# Mutating a Minibinder Against a DUF6265 Domain-Containing Protein

The target was a DUF6265 domain-containing protein from Brevundimonas.

Target sequence: MPIIAALAAAAALAEPTAADLSWFSGYWLTCEDGQEVSETWSDPRGGLLAGHGMTLAGGRASFEMFRIAPHEGGVAYFAQPGGQPPVIFPATEVTATRAVFVNPENDFPQRITYTLDGDRLTARIDGQMNGQPQDMEWRYRKAELNARCPT

Starting binder sequence: DLEELIEKVLDWAAENMSRLFASFVERKIKKILESGNLTPDDKEFLKEVIAMYIEYELENEEQ

Here is the predicted structure of the unmutated complex.
């Protein structure tokens, strides 16, 4: 086996798995800007992290299912707003504190980034909406399951 | 009426788009309305999100 082929095989074996994203697990809550935004994630099981998210804003509720699961030799974020068919964002970076998921074909966002700092988790979306750059962050804290924002 | 159209956009976003997108749209629109001053970037944002809503509505009429 030539050295280049061996290095490619070693890189493929080092591809991220759901276990590398165990730090997603738990209930994450932010109460900023008059909104209640939460994400609930399982621990990694059978190569998957499964979860759901909710936004309570302006008298409205929205719901999304998602999972992190195997995709093309690595992992991807599978987004299912309202349980709809998934939009797939393959991972481009996975570390102990950072995960980046990218789909250039999505209308917006094209990039989803999670960053961990202790008991704080930041979700960021960014990309272009018809050529106009847009971005936003949600700064979660780890909380007790089903904790609510103060009224 | 613009207020009615905005409410339909917010309903659409909450019911049909990702929950982060719904949060994003609500935050952006709220800031635009609270400022009372439409910048060129604000107008472009409103135009684009309304266009997304209209395209969604038109696609669902085919079903």
């Amino acid at each position: 086996m030539p050295i280049i082929a061996a290095l490619a095989a070693a890189a493929a074996l080092a591809e991220p798995t759901a276990a590398d994203l165990s730090w997603f697990s738990g209930y994450w809550l932010t109460c900023e800007d008059g909104q209640e935004v939460s994400e609930t994630w399982s621990d990694p099981r059978g190569g998957l992290l499964a979860g759901h998210g909710m936004t309570l804003a302006g008298g409205r509720a929205s719901f999304e299912m998602f999972r992190i699961a195997p995709h093309e030799g690595g992992v991807a974020y599978f987004a299912q707003p309202g349980g709809q068919p998934p939009v797939i964002f393959p991972a481009t970076e996975v570390t102990a504190t950072r995960a980046v998921f990218v789909n250039p074909e999505n209308d917006f966002p094209q990039r989803i980034t999670y960053t961990l700092d202790g008991d704080r988790l930041t979700a960021r979306i960014d990309g272009q909406m018809n050529g106009q750059p847009q971005d936003m962050e949600w700064r979660y804290r780890k909380a007790e399951l089903n904790a609510r924002c103060p009224t | 009426d613009l207020e009615e159209l905005i409410e339909k956009v917010l309903d659409w976003a909450a019911e049909n788009m990702s929950r982060l997108f719904a949060s994003f749209v609500e935050r952006k629109i709220k800031k635009i309305l609270e400022s009372g001053n439409l910048t060129p970037d604000d107008k472009e944002f409103l135009k684009e999100v309304i266009a997304m809503y209209i395209e969604y509505e038109l696609e669902n009429e085919e079903q």

All structures and outcomes here came from computational prediction, not from laboratory measurement.

## The first helix, its loop and the third helix

In round 1, the binder mutation M17R seemed to enhance predicted affinity. Methionine in this loop had only grazed target P81, whereas arginine formed a salt bridge with target D107 and a hydrogen bond to the backbone of target F108. Its long, charged side chain probably gave the loop an anchor. This variant became the working design.

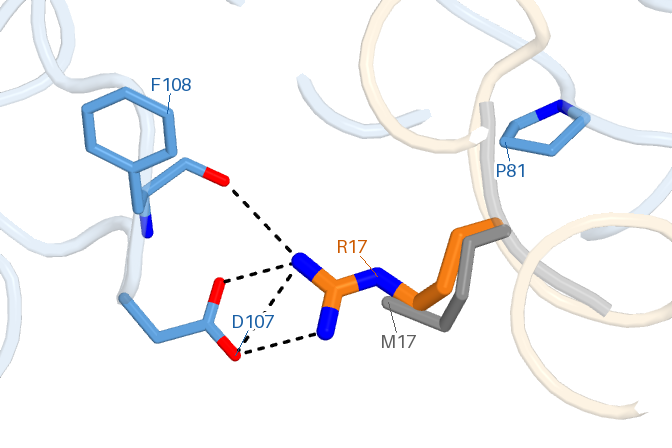
M17R near target P81, D107 and F108, with the old side chain gray, the new one orange and target residues blue. These views use one predicted model apiece and draw its polar contacts as dashes; a bond that most other predictions lack is treated as absent in the text.

Round 2 paired L10V with V49I, and their predicted effect was to weaken binding. In helix 1, valine still lay against target R60; in helix 3, isoleucine packed more fully against target M129. Binder A14, however, lost a backbone hydrogen bond to target S62 that had appeared with M17R, a possible cause of the decline. The pair was discarded.

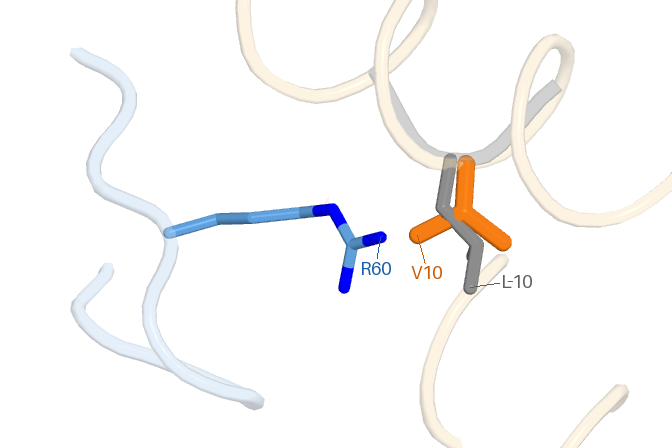
L10V beside target R60.

After D41K and E44K in round 3, modelled binding remained comparable. Both helix 3 positions met target Q132 as before, one lightly and one more closely, suggesting that charge mattered little here. Neither mutation was kept.

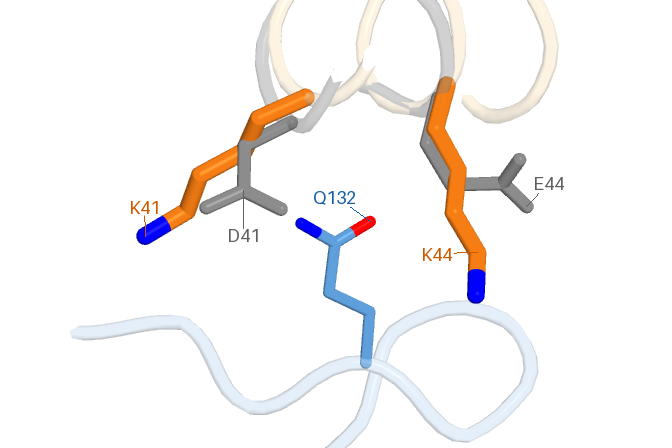
D41K and E44K beside target Q132.

## The second helix and its flanks

According to the model, F24I with V49W in round 4 likely diminished binding greatly. Binder F24, in helix 2, had rested in a largely hydrophobic patch of target F108, I125, M129, Q134, M136 and W138. The variant could not be placed reliably on the target, so contacts could not show whether the lost ring or the bulky tryptophan was responsible. Both were dropped.

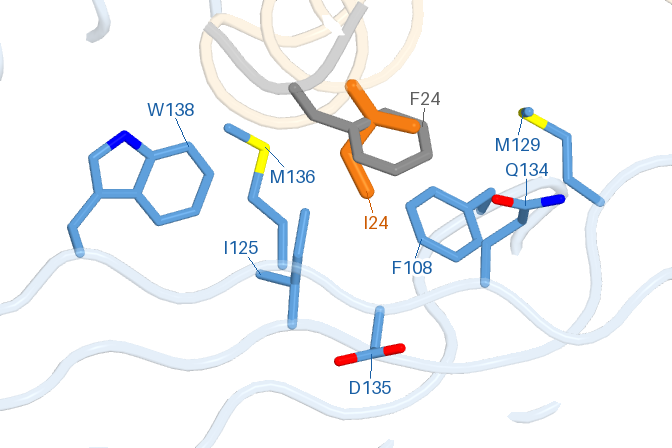
F24I among target F108, I125, M129, M136 and W138.

Under A14V and K28E in round 5, computed affinity fell sharply. Valine lost the backbone hydrogen bond to target S62, while glutamate gave up lysine's hydrogen bond to target Q134 and its packing against M136. The whole binder shifted, perhaps because both helices had lost a point of attachment. The working design stayed unchanged.

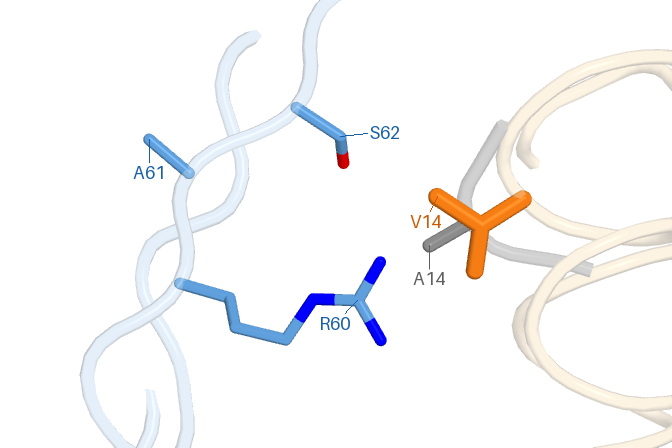
A14V beside target R60, A61 and S62.

In round 6, F24M seemed to leave predicted affinity intact. Methionine reached fewer target residues than phenylalanine but retained F108, M136 and W138, and binder L20 gained contact with target I125. A flexible hydrophobic chain could apparently stand in for the ring, although F24 was retained.

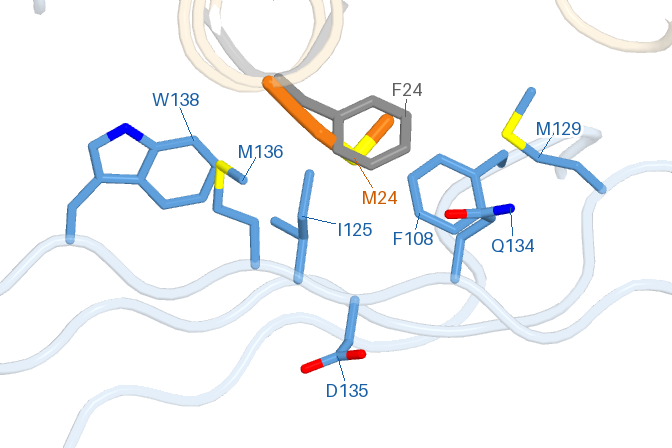
F24M among target F108, I125, M129, M136 and W138.

What R27V and K28Y did in round 7 was weaken predicted binding. Binder R27 had formed a salt bridge with target D33 and a hydrogen bond with target Q35, neither of which valine's side chain could supply. Tyrosine also lost lysine's hydrogen bond to target Q134. These missing polar links plausibly explained the decline, and the pair was rejected.

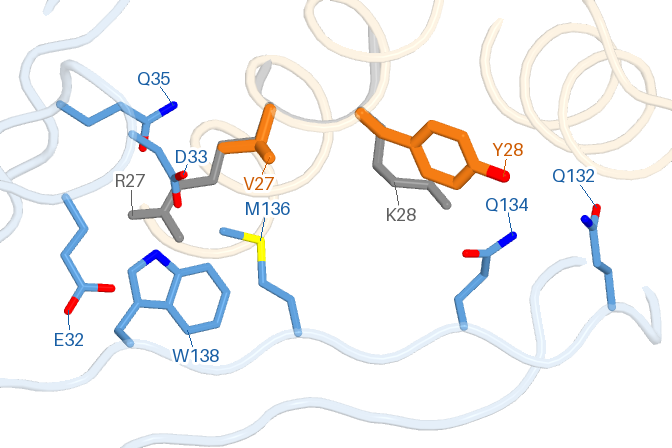
R27V and K28Y near target D33, Q35, Q134 and M136.

Modelled binding deteriorated after F24Y and E44D in round 8, and neither was kept. Tyrosine preserved most of the ring's packing and added a hydrogen bond to target Q134, while the shorter aspartate scarcely reached target Q132. Since position 44 had tolerated lysine, the likelier cost was a hydroxyl in hydrophobic surroundings, though this was not tested separately.

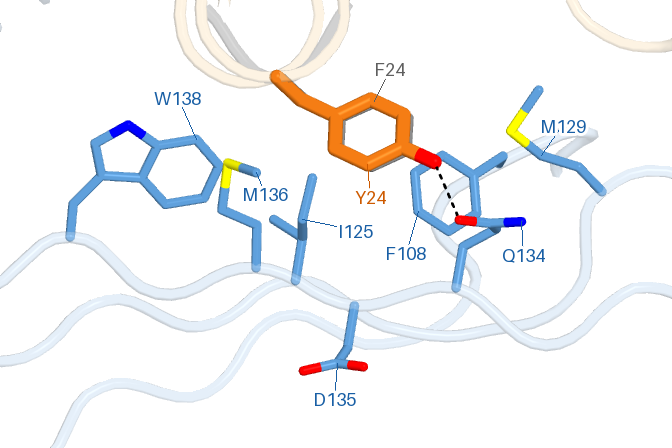
F24Y among target F108, M129, Q134, M136 and W138.

By the model's account, L20K in round 9 likely diminished binding severely. Leucine had lain against target W138. Lysine gained a salt bridge with target E39 and hydrogen bonds to target Y77 and Y114, but binder A14, R17 and R19 each lost a hydrogen bond. The new bonds probably could not repay the cost of burying a charge and disturbing its neighbors, and leucine stayed.

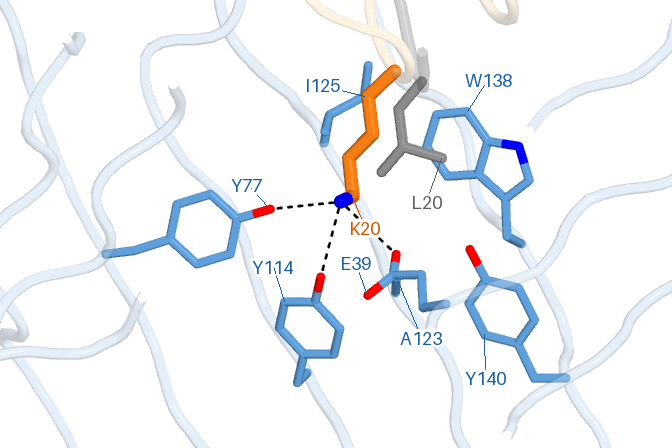
L20K among target E39, Y77, Y114, I125 and W138.

## The junction of the first two helices

Under R19H and E26H in round 10, predicted affinity moved upward. Binder H19 gave up arginine's salt bridges with target E39 and E64 but hydrogen-bonded to E39 and the backbone of target M54. Binder H26 stayed against target A57 and gained a hydrogen bond to target Q35. Compact polar rings may have suited these strands, although neither mutation could be credited alone. Both joined M17R in the working design.

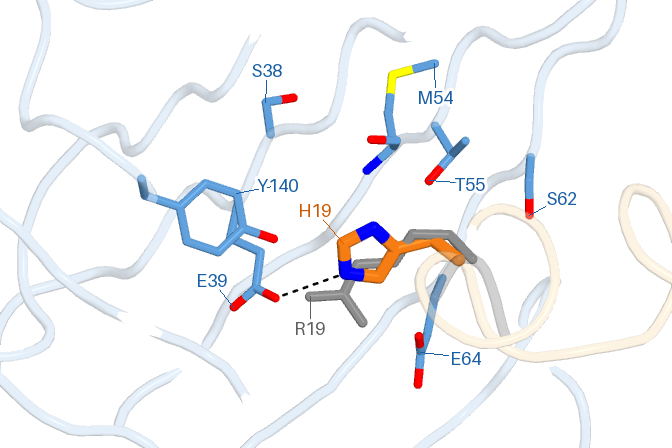
R19H near target E39, M54, T55 and E64.

In round 11, A14M with S18H seemed to diminish computed affinity. Methionine spread across target T55, R60, A61 and S62, and histidine replaced a loosely engaged loop serine with hydrogen bonds to target E64 and Y77. Binder H26 lost its bond to target Q35, but the otherwise richer contacts did not explain the result. Neither mutation was adopted.

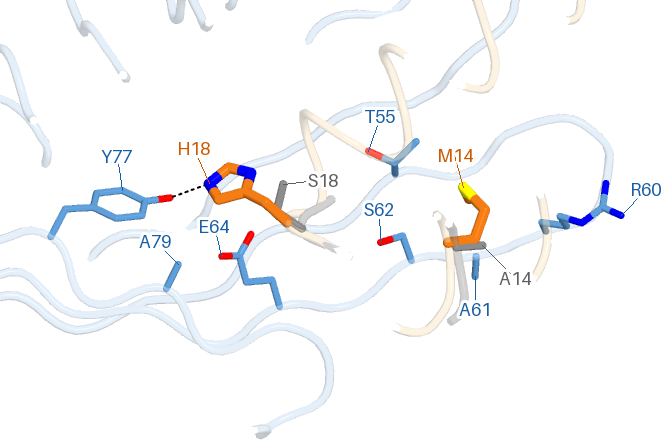
A14M and S18H near target T55, R60, S62, E64 and Y77.

Round 12 combined H19R with L20M, and their modelled effect was to weaken binding greatly. Arginine recovered the salt bridge with target E39 but lost the hydrogen bond to the target's M54 backbone. Methionine kept leucine's partners and added target I112. These modest changes did not account for so large a loss, especially as earlier working designs had carried R19. The pair was discarded.

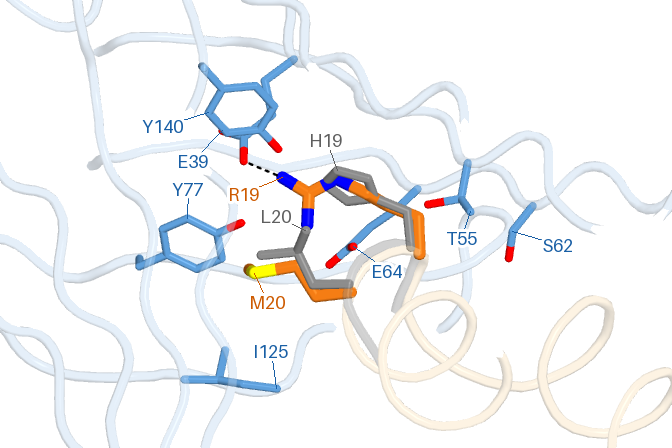
H19R and L20M near target E39, T55, E64 and I125.

## The outer contacts and the central helix

After D11Y and D41N in round 13, predicted binding remained comparable. Tyrosine exchanged a salt bridge with target R60 for packing, while asparagine gained hydrogen bonds to target Q134 and the P133 backbone. A loss and a gain may have cancelled, or both may have mattered little. The working design was unchanged.

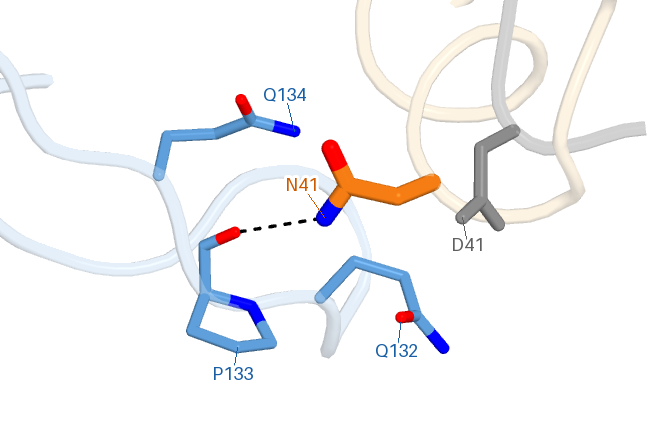
D41N beside target Q132, P133 and Q134.

The model indicated that N16K, in round 14, likely had no effect on binding. This helix 1 position bonded to target Q84 through its own backbone, which presumably let lysine serve as well as asparagine. The mutation was not carried forward.

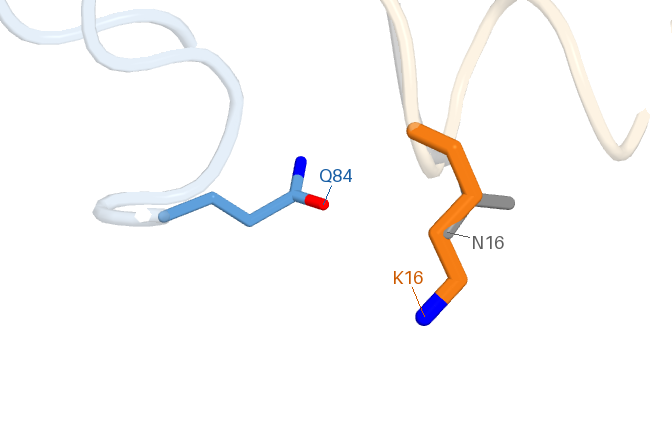
N16K beside target Q84.

Under A13V and S23F in round 15, computed affinity dropped steeply. Position 13 had little target contact before or after. Binder S23, however, had hydrogen-bonded to target Q35 and W138. Phenylalanine replaced those bonds with broader packing, and binder F24 lost contact with target W138, suggesting that the new ring crowded a small polar site. Both mutations were dropped.

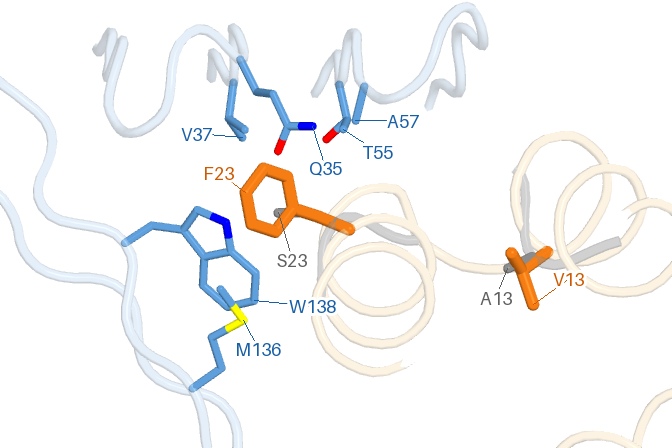
S23F and A13V, with target Q35, V37, T55 and W138.

In round 16, A13S with E44S seemed to leave modelled affinity intact. Binder S13 made no lasting target contact, and S44 only brushed target Q132, where glutamate had packed. Both positions appeared peripheral, and neither mutation was kept.

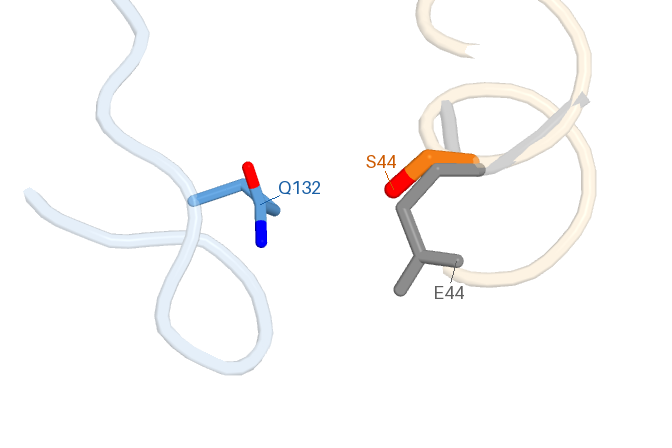
E44S beside target Q132.

What D11Q and S23T did in round 17 was greatly weaken predicted binding. Glutamine reduced the salt bridge with target R60 to a hydrogen bond, and threonine bonded to target T55 instead of Q35 and W138. Because losing that salt bridge had been tolerated in round 13, threonine's extra methyl group was the likelier cause, though unproven. The pair was rejected.

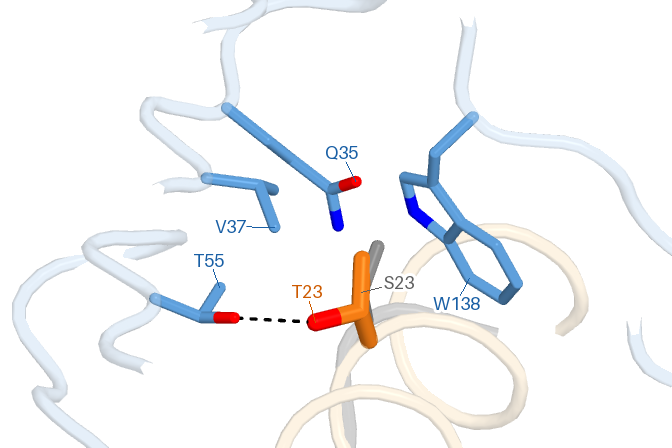
S23T among target Q35, V37, T55 and W138.

From what the model said, F24H with R27N in round 18 likely diminished binding. Histidine hydrogen-bonded to target Q134 but lost target F108, I125 and M129. Asparagine kept only target M136, giving up the D33 salt bridge and Q35 hydrogen bond. Both hydrophobic and polar losses may have contributed, and neither mutation was kept.

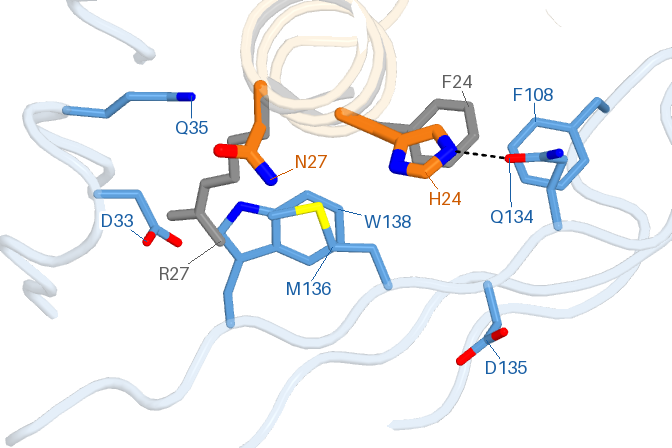
F24H and R27N near target D33, Q35, F108, Q134 and M136.

## The whole interface

The best design carried M17R, R19H and E26H. It was predicted to bind far better than the starting binder, with a confidently modelled interface.

Final binder sequence: DLEELIEKVLDWAAENRSHLFASFVHRKIKKILESGNLTPDDKEFLKEVIAMYIEYELENEEQ

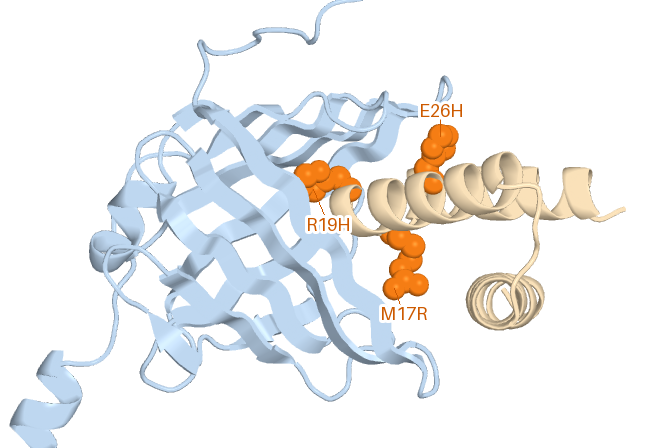
The final complex, with the target pale blue, the binder pale orange and the side chains changed by M17R, R19H and E26H as orange spheres.

The predictions favored a binder whose second helix carried most of the interface. Leucine at position 20 and phenylalanine or methionine at 24 covered the hydrophobic surface around target W138, while a small serine at 23 bonded to target Q35 and W138. Around this center, the favored polar residues were arginines at 17 and 27, facing target D107 and D33, and histidines at 19 and 26, supported only as a pair. Alanine was the safest choice at 14, and every variant that lost its backbone bond to target S62 fared worse.

Binder positions 11, 13, 16, 41 and 44 tolerated at least some substitutions. The predictions argued against lysine at 20 and, on the less direct evidence of paired mutations, against larger residues at 14 or 23, polar or β-branched residues at 24, short side chains at 27, and replacing the lysine at 28. Added contacts alone did not reliably improve predicted binding, particularly when they displaced existing hydrogen bonds.